The target is a bacterial NIPSNAP domain-containing protein.

Target sequence: MKYLLLTLITFSFMSFSQEEEPSRELADGVIELTTVKVKTNFLGEYLDGIEKTWVAAAKIQEELGIISGYNVYVGNDGSTVYLAMTYPSWANKGPWSEEQIAAFQEKYRATISEDDGTALSQGYEDIREIVSVELITRLVFN

Starting binder sequence: SALIAKFEKRSKDYEYLMQKFIDDGNAKYSADEMAELEEGVDFANIIDVEIDALGDNSADMAALRSVVNYLKSFLNLILLKNR

Folding the sequences together gives this model.
């Protein structure tokens, strides 16, 4: 009787303890947004390259559950590329474990050789500038 | 390098604040903890200035920028949520 009544009171408090939803709130997770400026006439070459590097890596990270999604945006100025990785938590954006590194490297090397990946990545330095890398949080208005 | 070692040593002072948020995204931070969060952001900004002053474009400095950005951004999010 006593413990049943206490349980009902606790349940009732949890049922009636509805917090008002704030007018706005920070969503869970974090987005890494990279802004890239690409040299005139090199946009096509850059996009072809990142398909085999950044995008391939993003697909593997999504498969491994490190990210929940990714997006690539092309600015209508014809020279800006936005690279977005969506992490479901701040912990996911934190340093990878040794297991995550090994799993990623195994899968990534299956898509591109080390030599080919290095050549592409080194070539990017000649055709683009990374303008910024920002960690941003989605703001939700209720 | 000396800058990387400096960051690694001092950044450990702020790990418990980030872990607290990871454990409970609705965690409450005391006035002392809020002051430590602000101190951590200031520390990260100082490291950013020192990285820029070195003019070193090595892979190690790029990695350092990334972890500095993670620390600063994470502590700023916690401050924003708890102010």
């Amino acid at each position: 009787m006593k413990y049943l009544l206490l349980t009902l009171i606790t349940f009732s408090f949890m049922s009636f303890s509805q917090e008002e939803e704030p007018s706005r709130e920070l969503a869970d997770g974090v987005i890494e947004l990279t802004t890239v400026k690409v040299k005139t006439n090199f946009l096509g070459e850059y996009l072809d390259g990142i398909e085999k590097t950044w995008v391939a890596a993003a697909k593997i990270q999504e498969e491994l559950g490190i990210i929940s999604g990714y997006n690539v945006y092309v600015g209508n100025d014809g020279s800006t590329v936005y690279l977005a990785m969506t992490y479901p938590s701040w912990a996911n954006k934190g340093p990878w474990s040794e297991e995550q590194i090994a799993a990623f490297q195994e899968k990534y090397r299956a898509t591109i050789s080390e030599d080919d990946g290095t050549a592409l990545s080194q070539g990017y330095e000649d055709i683009r500038e990374i303008v910024s890398v920002e960690l941003i949080t989605r703001l939700v208005f209720n | 390098s000396a800058l990387i070692a400096k960051f690694e040593k001092r950044s450990k002072d702020y790990e418990y604040l980030m872990q607290k948020f990871i454990d409970d995204g609705n965690a409450k931070y005391s006035a002392d903890e809020m002051a430590e969060l602000e101190e951590g952001v200031d520390f990260a900004n100082i490291i950013d200035v020192e990285i820029d002053a070195l003019g070193d474009n090595s892979a190690d400095m790029a990695a350092l920028r990334s972890v500095v950005n993670y620390l600063k951004s994470f502590l700023n999010l916690i401050l924003l949520k708890n102010r």

All structures and binding outcomes described here are computed predictions, and none comes from an experiment.

## Variant 1

The first change is L to Y at position 77, in helix 3 of the binder, where the leucine rests against target L26, W90 and T137. Computed binding goes up sharply, and this variant becomes the best design so far. Y77 keeps those partners and adds a hydrogen bond to the backbone of target A27, while the binder shifts and its L80 loses its packing against target L26. Tyrosine probably suits this site because it combines a broad nonpolar face with a hydroxyl that reaches the target loop.

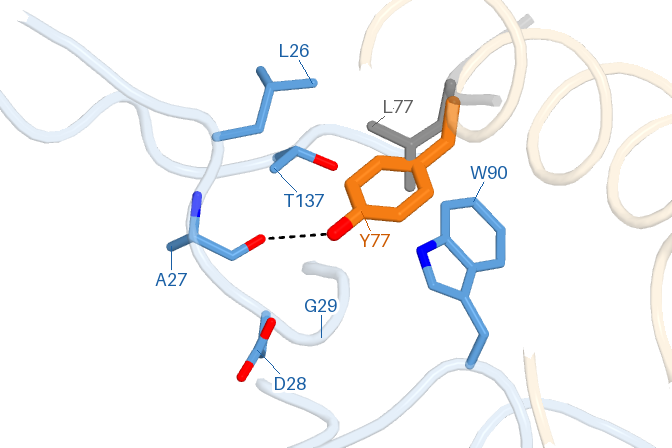
L to Y at binder position 77 near target L26, A27, W90 and T137, with the old side chain gray, the new one orange and target residues blue. In every panel, a dashed line is a polar contact in that particular model; the text goes by what most predictions agree on, which may be fewer bonds.

## Variant 2

F to V at position 74 replaces a helix 3 ring that lies against target W90. The predicted effect is strongly negative. No reliable binding arrangement emerges, so new contacts cannot be assigned. Valine is nonpolar too, but it may be too short to cover the tryptophan, and it is less favorable in a helix.

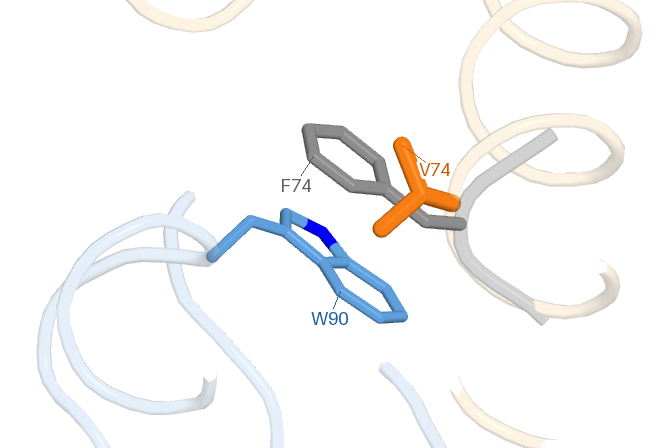
F to V at binder position 74, beside target W90.

## Variant 3

This variant combines N to L at position 69 with F to K at position 74. In helix 3, N69 hydrogen-bonds to the backbone of target V133, and F74 contacts target W90. The pair comes out far behind in the prediction, and the binder cannot be placed with confidence. Putting a charge where a ring covers W90 is a plausible cause, although this variant does not separate the two changes.

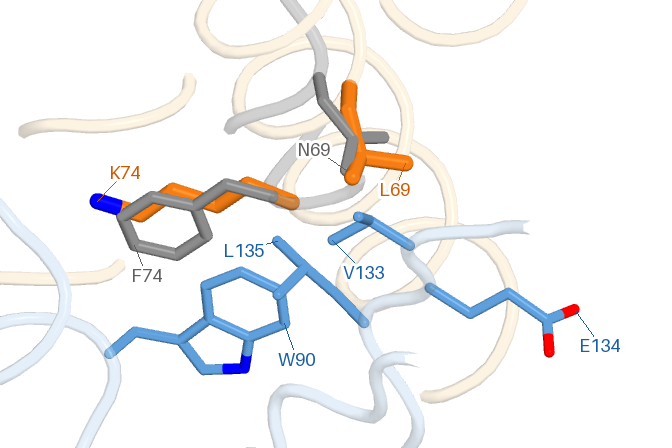
N to L at binder position 69 and F to K at position 74, with target W90, V133 and L135.

## Variant 4

G to K at position 25, in a binder loop, accompanies V to A at position 67, in helix 3. Neither original residue has a steady contact with the target. The variant outperforms the best design so far in silico, and both changes are carried forward. K25 lies against target D28 and forms a salt bridge with it, whereas A67 still has no stable partner on the target. The charge pair is the likelier source of the gain, but a contribution from the alanine is not excluded.

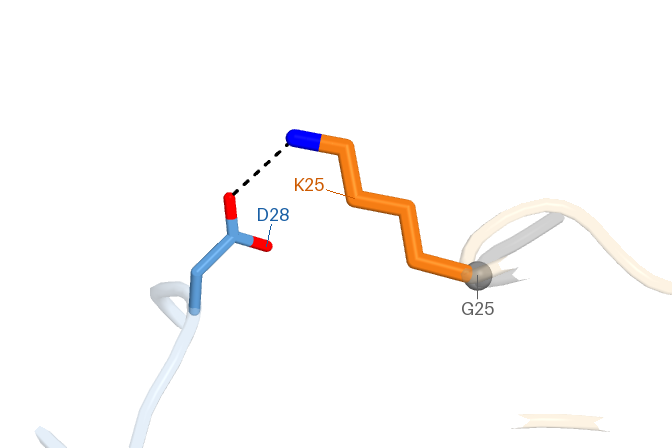
G to K at binder position 25, beside target D28.

## Variant 5

Y to E at position 70 alters a helix 3 residue that hydrogen-bonds to the backbone of target W90 and fits against target W90, K93 and G94. Computed binding goes down steeply. E70 forms a salt bridge with target K93 and touches target L135, but the tyrosine's hydrogen bond and packing are gone, and binder S73 loses contact with W90. The new charge pair apparently cannot make up for a well-seated ring.

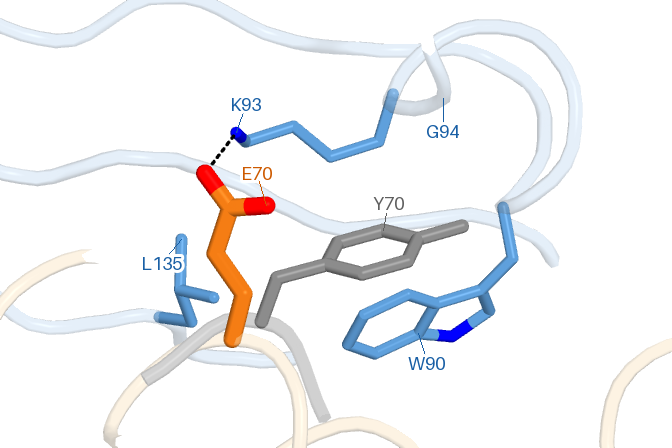
Y to E at binder position 70, with target W90, K93, G94 and L135.

## Variant 6

The changes are N to V at position 69, which bonds to the backbone of target V133, and F to Y at position 74, which meets target W90. Together they are predicted to be highly deleterious. V69 makes no lasting target contact. Y74 still meets W90, but binder I22, in helix 1, loses its contact with target A91, and binder Y70 loses its backbone hydrogen bond. The added hydroxyl may disturb the fit around W90, though the valine could share the cost.

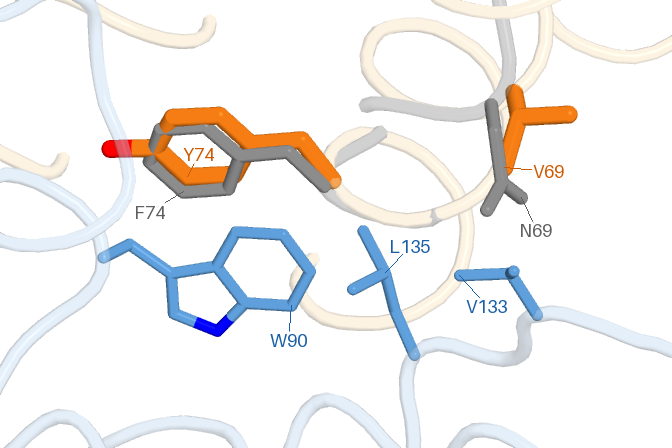
N to V at binder position 69 and F to Y at position 74, with target W90, V133 and L135.

## Variant 7

F to L at position 74 is paired with Y to F at position 77. Both original rings contact target W90, and Y77 also touches target L26 and T137 and bonds to the backbone of target A27. This variant underperforms in silico. Both replacements keep their packing partners, and binder F21 now settles against W90, but the bond to A27 disappears with the hydroxyl. That loss, the smaller side chain at position 74, or both could explain the decline.

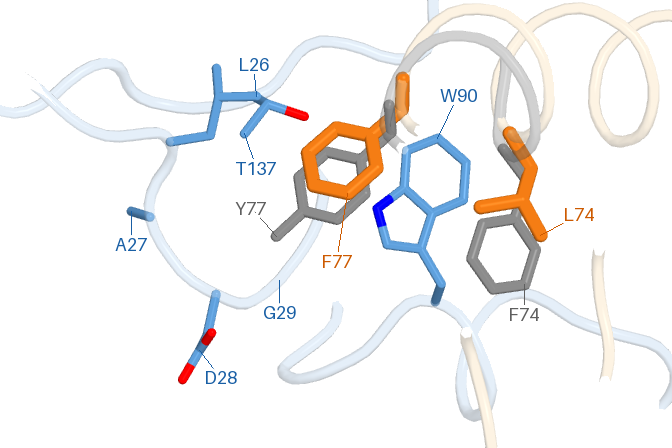
Y to F at binder position 77 and F to L at position 74, with target L26, A27, W90 and T137.

## Variant 8

K to R at position 25 changes the salt-bridge partner of target D28, while F to Y at position 74 changes a ring lying on target W90. The combination comes out well behind in the prediction. R25 preserves the salt bridge and Y74 stays on W90, yet binder I22 separates from target A91. The same contact is lost in variant 6, which points toward the shared tyrosine, although that change is never tested alone.

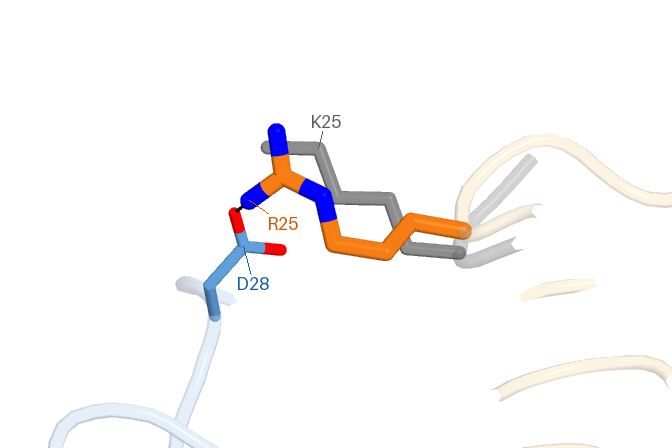
K to R at binder position 25, beside target D28.

## Variant 9

Here Y to R at position 70 comes with L to V at position 80. Y70 engages target W90, K93 and G94, whereas L80, farther along helix 3, only grazes target L26. The predicted effect is negative and large. R70 lies along K93 and G94 and hydrogen-bonds to the K93 backbone, and V80 rests on L26. Position 70 no longer holds W90, and the new contacts seem insufficient to compensate.

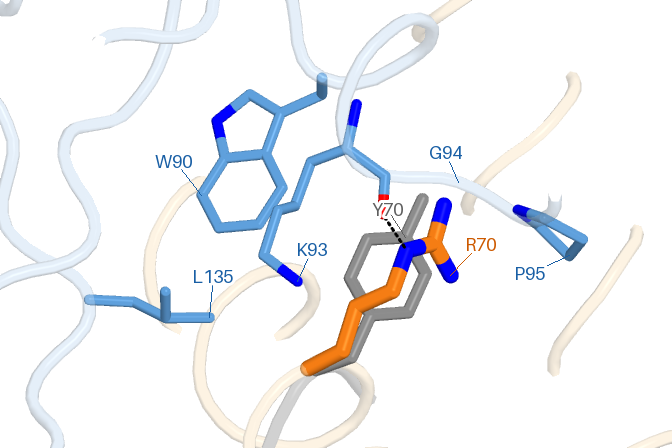
Y to R at binder position 70, with target W90, K93, G94 and L135.

## Variant 10

This variant carries S to L at position 73 and Y to W at position 77. The serine, in helix 3, sits against target W90 and L135, and the tyrosine spans target L26, A27, W90 and T137. Computed binding falls substantially, and the prediction settles on no dependable complex. Both side chains grow, so crowding near W90 is a reasonable guess, but there are no contacts to check it against.

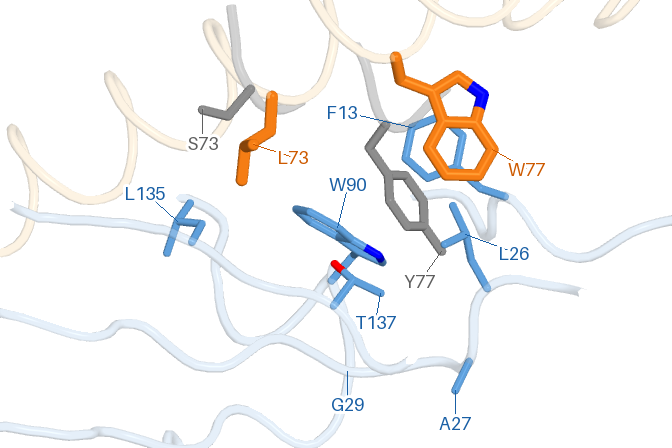
Y to W at binder position 77 and S to L at position 73, with target L26, A27, W90, L135 and T137.

## Variant 11

F to H at position 21, in helix 1, is combined with N to L at position 69. F21 only brushes target W90, and N69 bonds to the backbone of target V133. The variant comes out ahead in the prediction and becomes the best design so far, with both changes retained. H21 remains marginal to the interface, while L69 trades the hydrogen bond for packing against target V133 and L135. Leucine plausibly suits these nonpolar strand residues, though its effect is not isolated from that of the histidine. The result also suggests that the lysine is the main liability in variant 3.

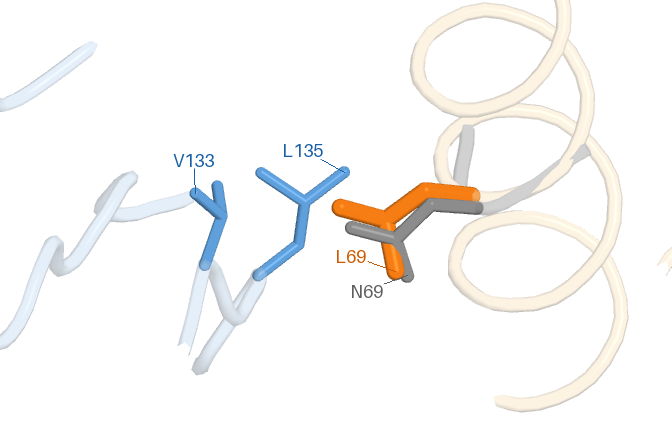
N to L at binder position 69, with target V133 and L135.

## Variant 12

Y to S at position 70 replaces the residue that covers target W90, K93 and G94 and bonds to the W90 backbone. The change is predicted to be strongly deleterious. S70 makes only glancing contact with target W90, K93 and L135, and binder S73 again loses its packing against W90. Serine keeps a hydroxyl but presumably lacks both the reach to use it and the surface to fill the site.

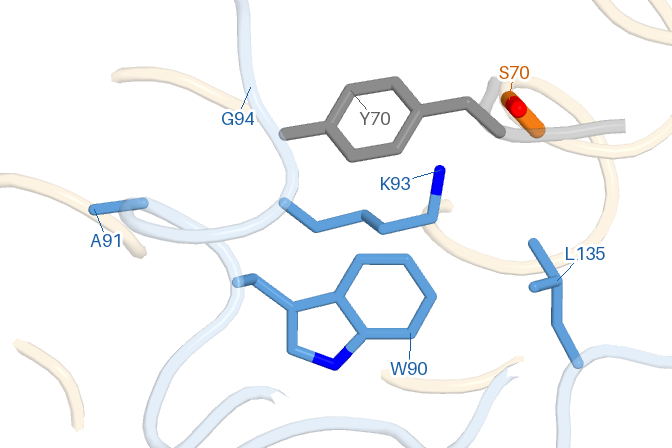
Y to S at binder position 70, with target W90, K93, G94 and L135.

## Variant 13

Y to W at position 70 is made together with L to F at position 80. The tyrosine is seated on target W90, K93 and G94, and the leucine scarcely reaches target L26. In silico, the variant underperforms by a wide margin. F80 gains contact with L26, but W70 only skims the target and lacks the backbone hydrogen bond. Taken with the other changes at position 70, this suggests that tyrosine's shape and hydroxyl matter more than aromatic character alone.

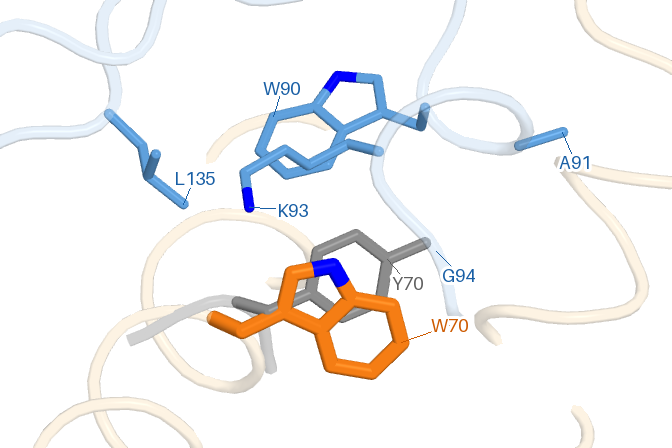
Y to W at binder position 70, with target W90, K93, G94 and L135.

## Variant 14

The single change is Y to I at position 77, where the tyrosine contacts target L26, W90 and T137 and bonds to the backbone of target A27. Computed binding goes down. I77 keeps the same packing partners, but its side chain cannot form the hydrogen bond. Nonpolar bulk thus appears to supply only part of what tyrosine offers here.

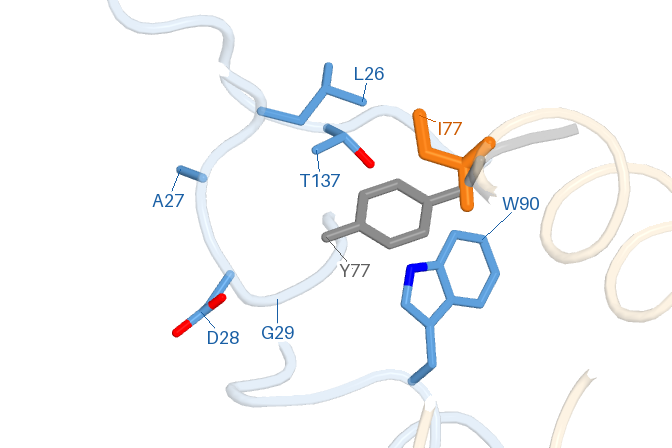
Y to I at binder position 77, with target L26, A27, W90 and T137.

## Variant 15

Y to K at position 77 exchanges the same tyrosine, with its contacts to target L26, A27, W90 and T137, for a flexible, charged side chain. The predicted effect is severely negative, and no trustworthy bound orientation is found. Given the milder result with isoleucine, the likely problem is a charge placed among largely nonpolar neighbors.

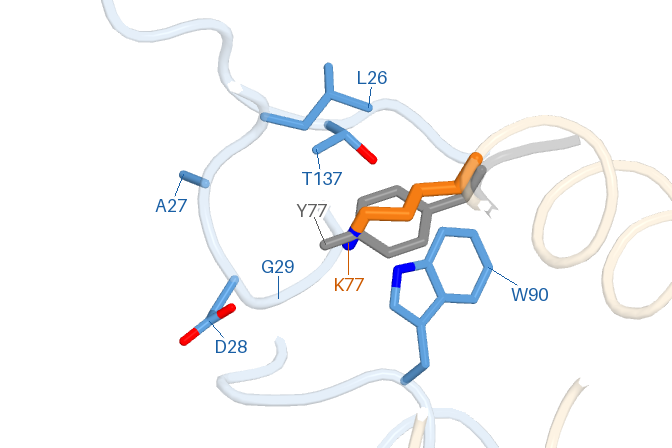
Y to K at binder position 77, with target L26, A27, W90 and T137.

## Variant 16

S to Y at position 73 accompanies Y to T at position 77. S73 adjoins target W90 and L135, and Y77 reaches target L26, A27, W90 and T137. The prediction puts this variant far behind the best design so far. Y73 lies against target E134 and L135 and no longer meets W90, while T77 retains only W90. A ring one helical turn away seemingly cannot replace the lost links to L26, A27 and T137, and it may carry a cost of its own.

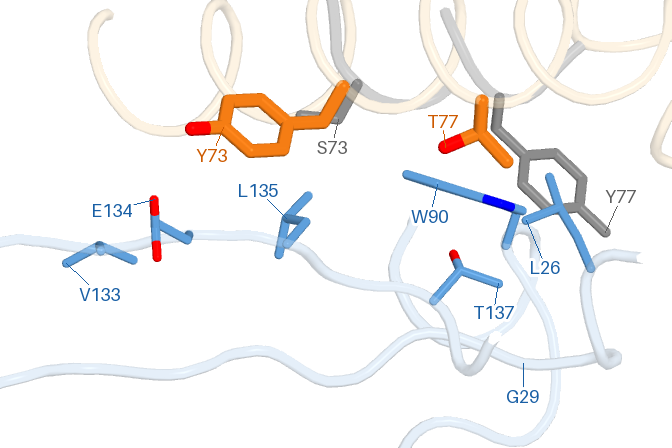
Y to T at binder position 77 and S to Y at position 73, with target L26, W90, E134, L135 and T137.

## Variant 17

The changes are K to T at position 25 and K to Y at position 81. K25 forms the salt bridge with target D28, and K81, late in helix 3, lightly touches target L26. The pair is predicted to be deleterious. The binder shifts and Y81 rests against L26, but T25 hardly reaches D28. Loss of the salt bridge probably outweighs the added packing, though either change could contribute.

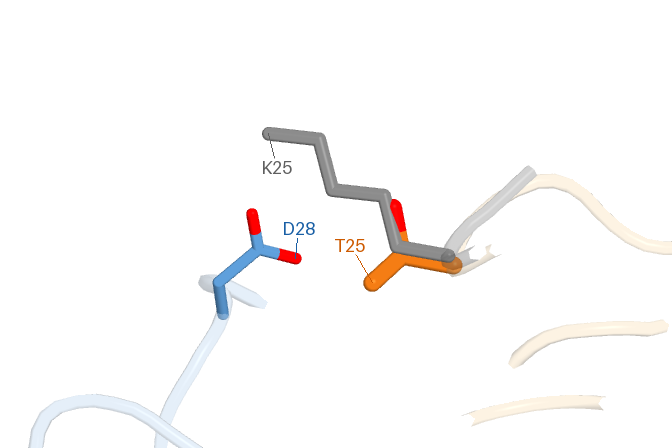
K to T at binder position 25, beside target D28.

## Variant 18

L to E at position 80 puts an acidic residue where the leucine makes faint contact with target L26. The change is predicted to be about neutral and is not carried forward. E80 is just as loosely associated with L26, which suggests a position at the rim of the interface, where a charge can remain in water.

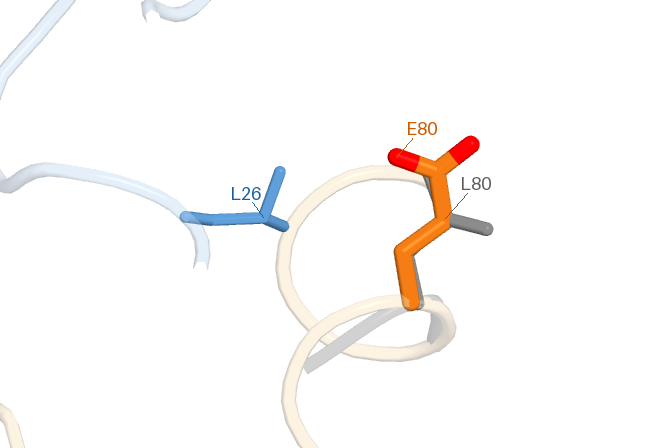
L to E at binder position 80, beside target L26.

## Final design and target preferences

The best design overall is variant 11, which far outperforms the starting binder in silico and has a confidently predicted interface. It carries F to H at position 21, G to K at position 25, V to A at position 67, N to L at position 69 and L to Y at position 77.

Final binder sequence: SALIAKFEKRSKDYEYLMQKHIDDKNAKYSADEMAELEEGVDFANIIDVEIDALGDNSADMAALRSAVLYLKSFLNYILLKNR

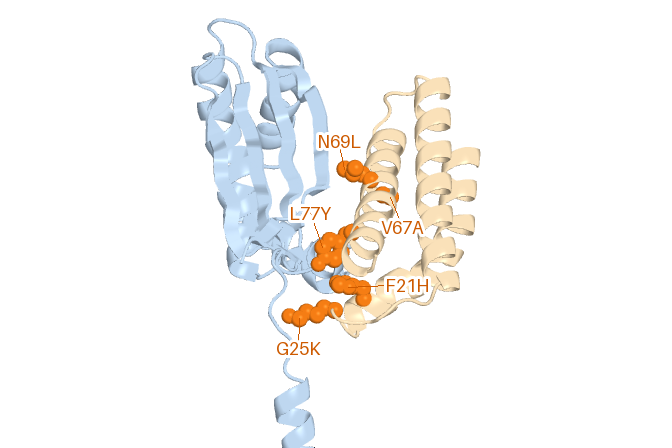
The whole final complex, with the target pale blue, the binder pale orange and side chains that differ from the start as orange spheres.

The predictions favor a binder that surrounds target W90 with aromatic side chains from helix 3. Tyrosine is preferred at binder positions 70 and 77, where it combines packing with hydrogen bonds to the target backbone at W90 and A27, respectively. Phenylalanine is preferred at position 74. A small serine fits at position 73, although larger residues there are tested only alongside changes at position 77.

Around this center, the favored design places binder I22 against target A91, a nonpolar leucine at position 69 against target V133 and L135, and a positively charged lysine at position 25 beside target D28. Support for the last two comes from paired changes, and their companions, binder H21 and A67, have no clear interface role. Position 80 tolerates glutamate and appears to contribute little.

The predictions argue against charged or short side chains at positions 70, 74 and 77. On the less direct evidence of paired changes, they also disfavor tryptophan at position 70 or 77 and tyrosine at position 74. Variants that gain a peripheral contact while giving up the tyrosine contacts around target W90 consistently lose computed binding.